# Minibinder design against a cofilin-like protein from Haliotis

The target is a cofilin-like protein from Haliotis, or possibly one domain of it.

Target sequence: MASGITLDEEALDFIAKDTKGHVYKYVIFKINDKKTKICLDQIRLISDLGADCKTVEADKEEFKRLGEIVPKDNMRYIMYTYVDQTNNYQRSLIRWLGPDAKVNIRMVYASSENVIRNRLGGKLTKLMLEDEFQYPQDIFQAEDPQKKLSN

Starting minibinder sequence: SLYVSKDEDGIIDIEINGELVVTKDGDDFEVYLKKGYDVVVDDNIVVIFDSKGKSYGLPGNTVVVMYNFDLLVEEDIDDFETAEELSEELNKYV

In silico complex, binder last:
């Protein structure tokens, strides 16, 4: 029984609808200000990306655009569908840490990740990005992307 | 009562009510199972939850005490000359 924080109903519904993956380019989750729920923040559909979106080059452009909306003073959990070295979609869970996030926010996200991870299921590339939202070349293009990032 | 110490090799111990709960050696954590506490370890961060809404975090070299994730105190271990001085300050909030 970790933090006592739970997924809200809307976030649960989104996870349930994406059981096979590859509907969403990303789903962004946040912990609410009261620190009681993991809530849906924003989504982007793969169907909105256009015809040639299943390439590493297009994926890097979408990753760059995602980096423009993540907060500098907070954290997020991001379910991101990346394109691997063989041009196949793979699921990832990114924990974003903004450079100005306060310490209690870091504690609440660190202690609550298993709540969302346990609901995602299946093969899932897990990583943390901090300070800069840089494309994780070594992880997304690896033959074995299950390596955890250190703090 | 909370007691936090850092030895000559940089190893940090967290004791609660006289019992060792966590040891941190760099990025390596050892958790000693105790009744009444839940412990979460994530990379170089450990958080200990009691049953009354208090939690104790060790992000890096900093100790935090929180109530329902509201920060009560944040202290750098190296700002104190002794474990006794650090622990006395932290226990004002425990």
């Amino acid at each position: 029984m970790a933090s006592g924080i739970t997924l809200d109903e809307e976030a649960l519904d989104f996870i349930a609808k994406d059981t096979k993956g590859h509907v969403y380019k990303y789903v962004i989750f946040k912990i609410n200000d009261k620190k009681t729920k993991i809530c849906l923040d924003q989504i982007r559909l793969i169907s909105d990306l256009g015809a040639d979106c299943k390439t590493v080059e297009a994926d890097k452009e979408e990753f760059k655009r995602l980096g423009e909306i993540v907060p500098k003073d907070n954290m997020r959990y991001i379910m991101y569908t990346y394109v691997d070295q063989t041009n196949n979609y793979q699921r990832s869970l990114i924990r974003w840490l903004g450079p100005d996030a306060k310490v209690n926010i870091r504690m609440v996200y660190a202690s609550s990740e298993n709540v969302i991870r346990n609901r995602l299921g299946g093969k899932l590339t897990k990583l943390m990005l901090e300070d800069e939202f840089q494309y994780p070349q070594d992880i997304f293009q690896a033959e074995d992307p299950q390596k955890k990032l250190s703090n | 009562s909370l007691y936090v110490s850092k030895d000559e090799d940089g190893i940090i111990d967290i004791e609660i009510n006289g019992e060792l709960v966590v040891t941190k050696d760099g990025d390596d954590f050892e958790v000693y199972l105790k009744k009444g506490y839940d412990v979460v370890v994530d990379d170089n961060i450990v958080v200990i939850f009691d049953s009354k809404g208090k939690s104790y975090g060790l992000p890096g070299n900093t100790v935090v005490v929180m109530y329902n994730f509201d920060l009560l105190v944040e202290e750098d271990i190296d700002d104190f000359e002794t474990a006794e001085e650090l622990s006395e300050e932290l226990n004002k909030y425990v």

All structures and binding outcomes described here were predicted computationally, and none was measured.

## The loops and the hydrophobic patch at target Met107

The first variant combined the swaps D42K and D43Q, and the result was a large predicted loss against the starting design. The binder's Asp42 and Asp43 had each formed a salt bridge with target Arg95, and Asp42 also lay against target Ala110 and near the like-charged Glu113. The variant could not be placed on the target with confidence. Removing both acids while putting a positive charge near an arginine is a plausible cause, though the swaps' effects could not be separated.

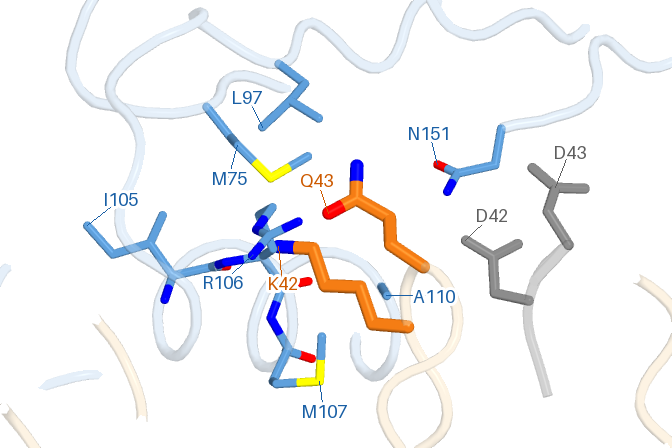
D42K and D43Q laid onto the earlier design's pose near target Arg106, Met107 and Ala110, with old side chains in gray, new ones in orange and target residues in blue. Each close-up shows one of several predicted models, with close polar atoms joined by dashes; some don't hold up in repeat predictions, and the text doesn't count them.

Pairing N44D with V64T gave a predicted loss. Binder position 44, in a loop, had no lasting contact with the target before or after. The binder's Val64, on a strand, had rested against target Val103 and Met107, whereas threonine reached only Val103. Threonine has nearly the shape of valine but trades a methyl for a hydroxyl, which may suit this hydrophobic patch less well.

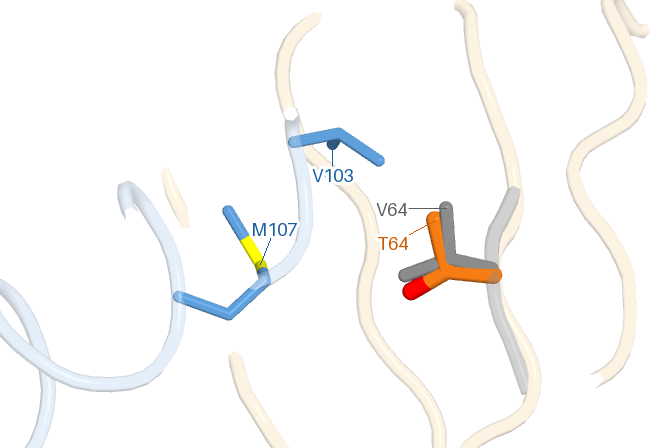
V64T beside target Val103 and Met107.

N44S together with F69A produced a large predicted loss. While the binder's Asn44 had no steady partner, its Phe69 had reached from a loop to target Ser3, Lys35, Met107 and Val108, with a backbone hydrogen bond to Asn104. No reliable binding pose remained. Alanine cannot fill the space of an aromatic ring, so F69A was the likelier cause, although it was not tested alone.

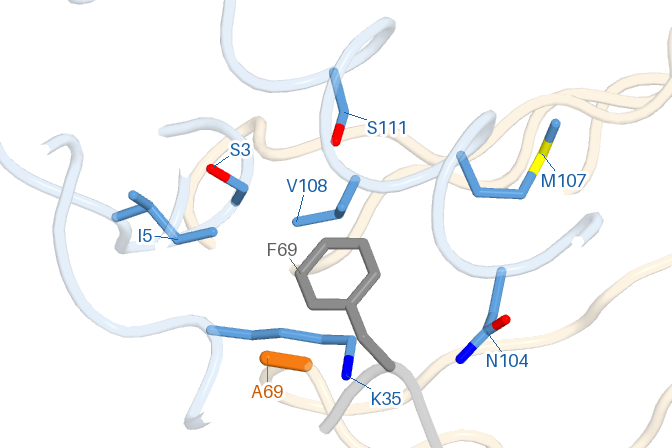
F69A laid onto the earlier design's pose, among target residues including Ser3, Lys35, Met107 and Val108.

A large predicted loss also followed D43E with D50P. The binder's Asp43 had paired with target Arg95, while its Asp50 sat in a loop without a consistent target contact. The variant's position on the target was uncertain. Glutamate keeps the charge but may carry it too far out, and proline may have distorted the loop by restricting its backbone.

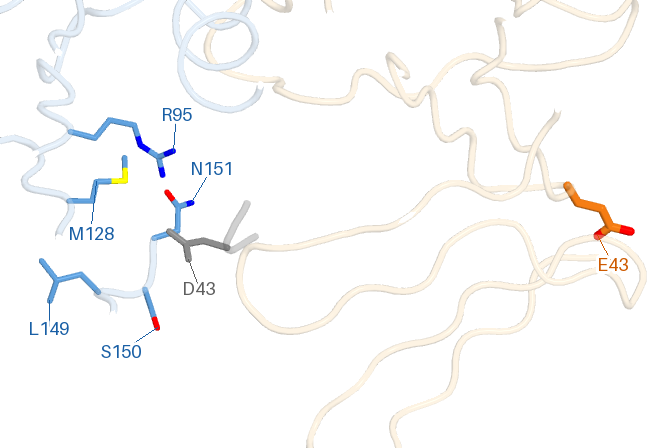
D43E laid onto the earlier design's pose, near target residues including Arg95 and Met128.

On its own, D70Q caused a large predicted loss. The binder's Asp70, next to Phe69, had only grazed target Lys35, yet with glutamine there was no dependable pose. So faint a contact does not explain the result. The acid may have offered longer-range attraction to the lysine or helped shape the neighboring loop.

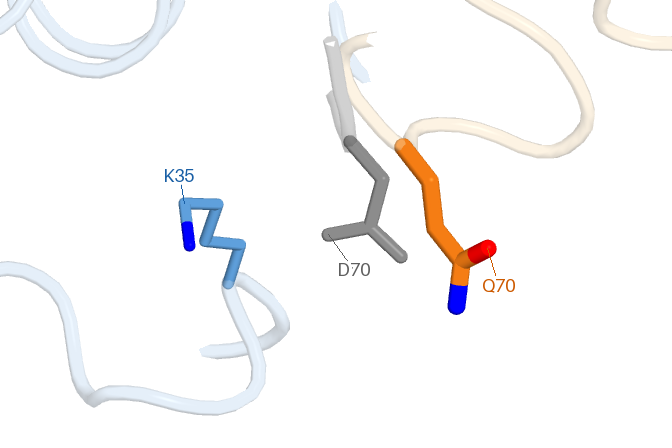
D70Q laid onto the earlier design's pose, next to target Lys35.

The single swap V64I led to a large predicted loss. Valine had fitted against target Val103 and Met107, but the isoleucine variant did not settle convincingly on the target. Isoleucine is also hydrophobic and just one carbon larger. Taken with the threonine variant, this suggested a snug site that is sensitive to both size and polarity.

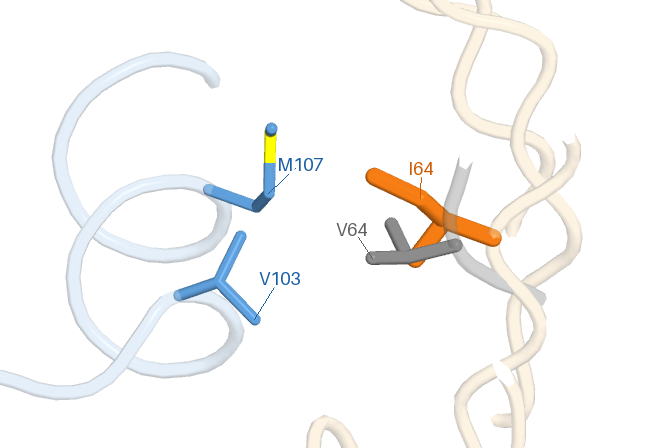
V64I beside target Val103 and Met107.

## Target Arg106 and the surrounding strand and loop positions

K54R with P59E brought a predicted gain, and this variant became the best design so far, with both swaps carried forward. Binder position 54 made no steady target contact as lysine or arginine. The binder's Pro59 had lain against target Val103 and Met107. Glutamate instead packed against target Arg106 and formed a salt bridge with it, and the binder's Ile45 also came into contact with that arginine. The new charge pair was the most likely source of the gain, but a contribution from K54R could not be excluded.

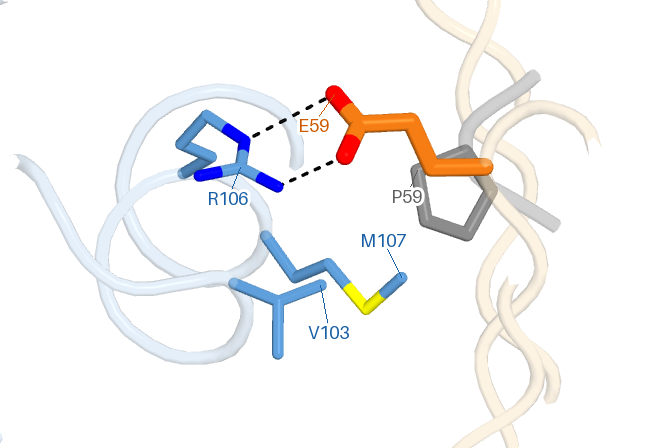
P59E with target Val103, Arg106 and Met107.

Adding F49Y and L58F to the best design so far resulted in a predicted loss. The binder's Phe49 had covered target Ala2, Ser3 and Ser111. Tyrosine still packed against Ala2 and Ser3 and hydrogen bonded to their backbone, but it left Ser111, which the binder's Phe69 now touched. Binder position 58 only brushed target Met107 with either side chain. A shifted ring at 49 or extra bulk at 58 could have been responsible, and the added hydrogen bonding did not make up for it.

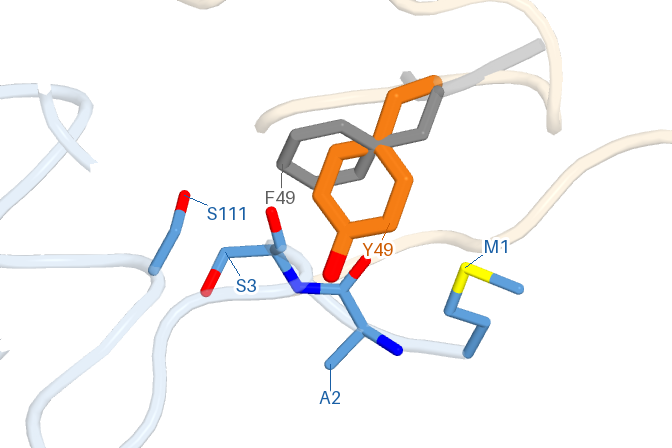
F49Y with target Met1, Ala2, Ser3 and Ser111.

For M66K with E74D, the outcome was a large predicted loss. The binder's Met66 had nestled against target Asn104 and Met107, and its Glu74 against Val103. The variant had no trustworthy pose. Lysine would bring a charge into a largely nonpolar contact, while the shorter aspartate might fall short of Val103, so either swap could have contributed.

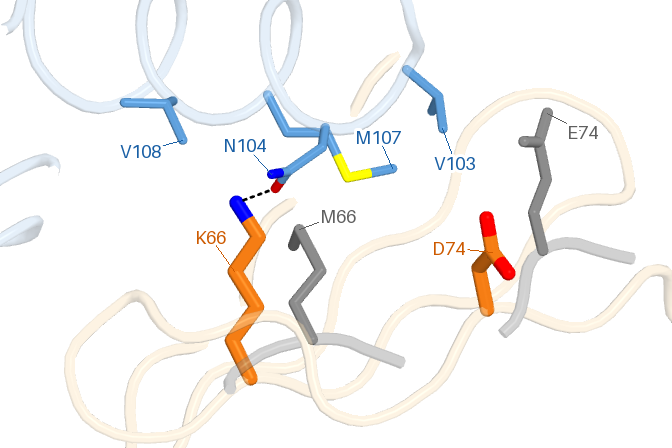
M66K and E74D near target Val103, Asn104, Met107 and Val108.

N44D, this time alone, left predicted binding about the same and was not kept. Neither side chain at this binder loop position engaged the target steadily. That pointed to V64T as the cause of the earlier paired loss, with the caveat that the binder had since changed at positions 54 and 59.

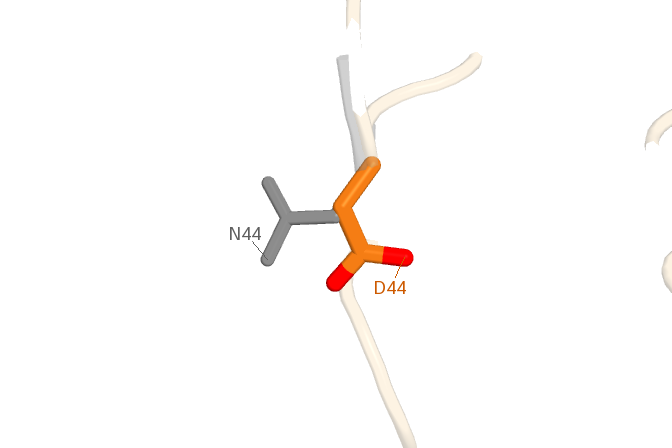
N44D, with no target residue close enough to be drawn.

V47I made no real difference to predicted binding, and valine was retained. Both side chains at this binder strand position leaned on target Met107. The same swap had been costly at position 64, so the space around this one methionine appeared uneven, with room for an extra carbon at 47.

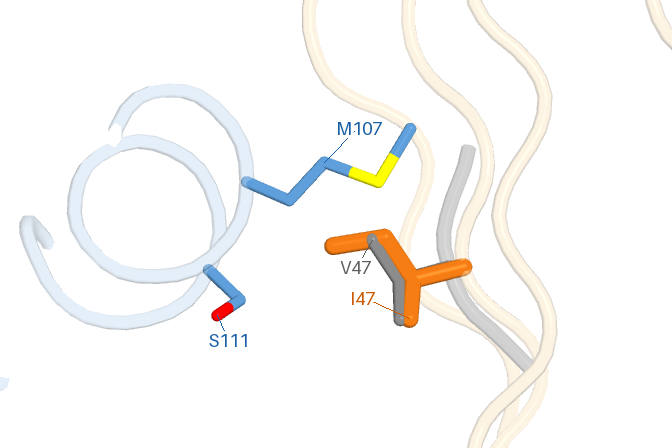
V47I beside target Met107 and Ser111.

With E59Y came a predicted loss. The binder's tyrosine packed against target Val103 and Arg106 and hydrogen bonded to the arginine, while its Phe69 picked up target Ser111. The glutamate's salt bridge, however, was gone. Charge pairing with Arg106 seemed to be worth more here than broader packing and a neutral hydrogen bond.

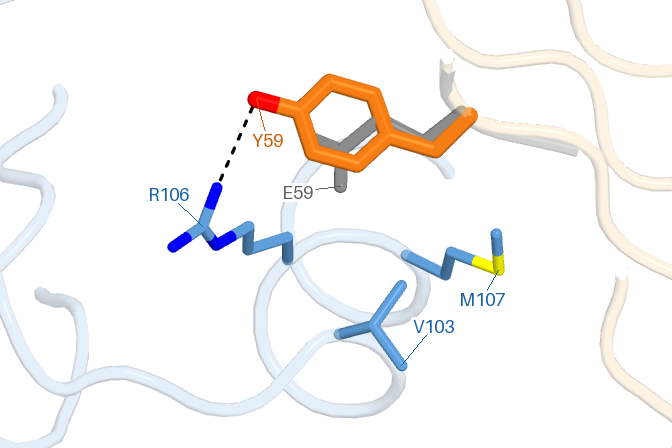
E59Y with target Val103, Arg106 and Met107.

## Target Arg95 and Glu113, and the site near Lys35

The swap D42N yielded a predicted gain and was carried forward in the new best design so far. The binder's Asp42 had formed a salt bridge with target Arg95, but at the price of sitting close to the negative Glu113. Asparagine hydrogen bonded to both, and to the backbone of target Ala110, against which it still packed. The binder's Asp43 regained the salt bridge with Arg95 seen in the starting design, and its Val47 reached target Ser111. An amide can both donate and accept hydrogen bonds, which probably let it sit between opposite charges without repelling either.

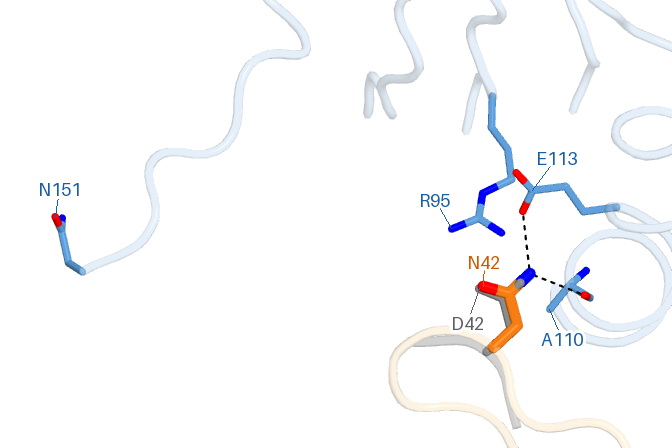
D42N with target Arg95, Ala110 and Glu113.

F69D registered a predicted loss against this design. The binder's Phe69 had been touching target Ser3, Ile5, Lys35, Met107 and Val108. Aspartate kept the backbone hydrogen bond to target Asn104 and the packing against Lys35 and Val108, but gave up Ser3, Ile5 and Met107. It formed no salt bridge despite the nearby lysine. As with alanine, the smaller side chain probably left too much of the site unfilled.

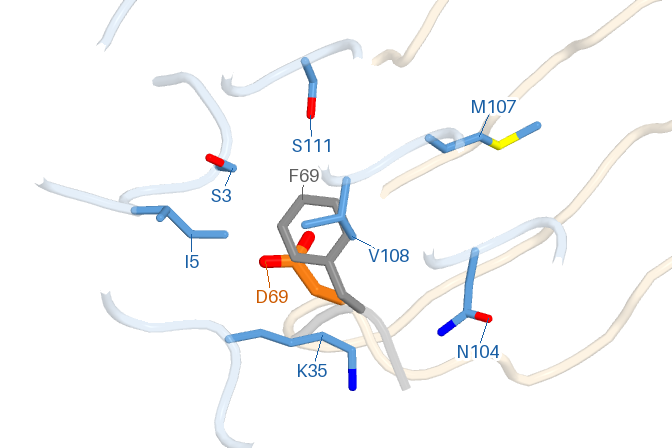
F69D among target residues including Ser3, Ile5, Lys35, Met107 and Val108.

Combining N42D with E59D ended in a predicted loss. At binder position 42, aspartate restored the salt bridge with target Arg95, along with the unfavorable closeness to Glu113. The binder also lost Asp43's bridge to Arg95 and Val47's contact with target Ser111. Its Asp59 kept the salt bridge with target Arg106 but no longer packed against it. Undoing D42N could account for the loss by itself, so any cost of the shorter acid at 59 remained uncertain.

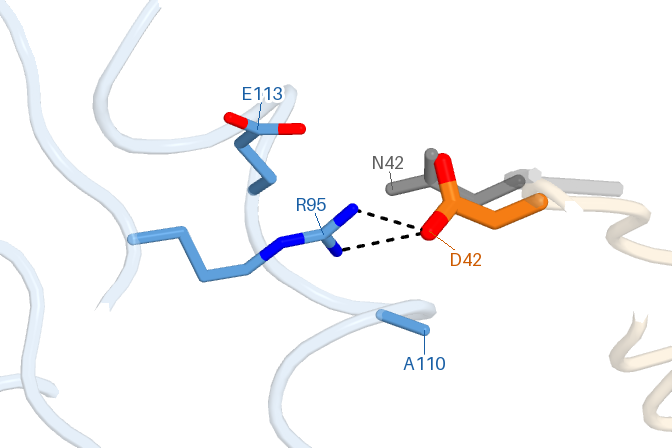
N42D with target Arg95, Ala110 and Glu113.

## The interface as a whole

The best design overall carried D42N, K54R and P59E. It showed a large predicted gain over the starting design, and its interface was modelled with confidence.

Final minibinder sequence: SLYVSKDEDGIIDIEINGELVVTKDGDDFEVYLKKGYDVVVNDNIVVIFDSKGRSYGLEGNTVVVMYNFDLLVEEDIDDFETAEELSEELNKYV

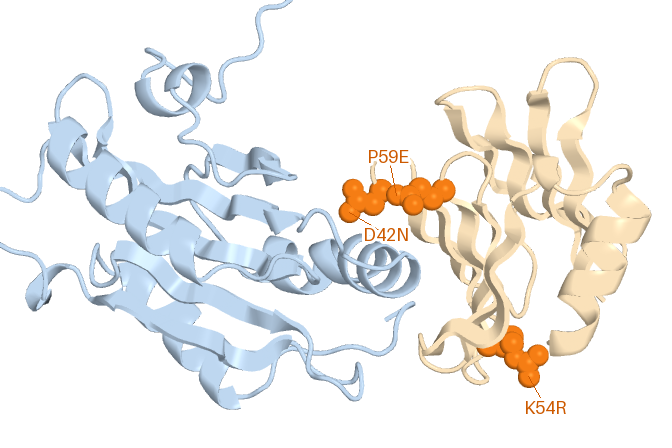
The whole final complex, with the target in pale blue, the binder in pale orange and the side chains that differ from the start as orange spheres.

The predictions favor a closely fitted hydrophobic surface against the target's helical stretch around Val103 and Met107, supplied by the binder's Ile45, Val47, Val64, Met66, Phe69 and Leu71. Position 64 did best as valine, position 47 accepted valine or isoleucine, and position 69 did best with its large aromatic ring. Phe49, which covers target Ala2, Ser3 and Ser111, is worth keeping along with Met66 and Glu74, though all three were changed only in paired swaps.

Around that core, the predictions favor polar side chains matched to all their neighbors. Glutamate at binder position 59 meets target Arg106, a neutral asparagine at 42 sits between target Arg95 and Glu113, and aspartate at 43 pairs with Arg95. Asp70 should also stay, despite its faint contact. The predictions argue against a charge at 42, extra bulk or polarity at 64, a small side chain at 69, and trading the salt bridge at 59 for more packing.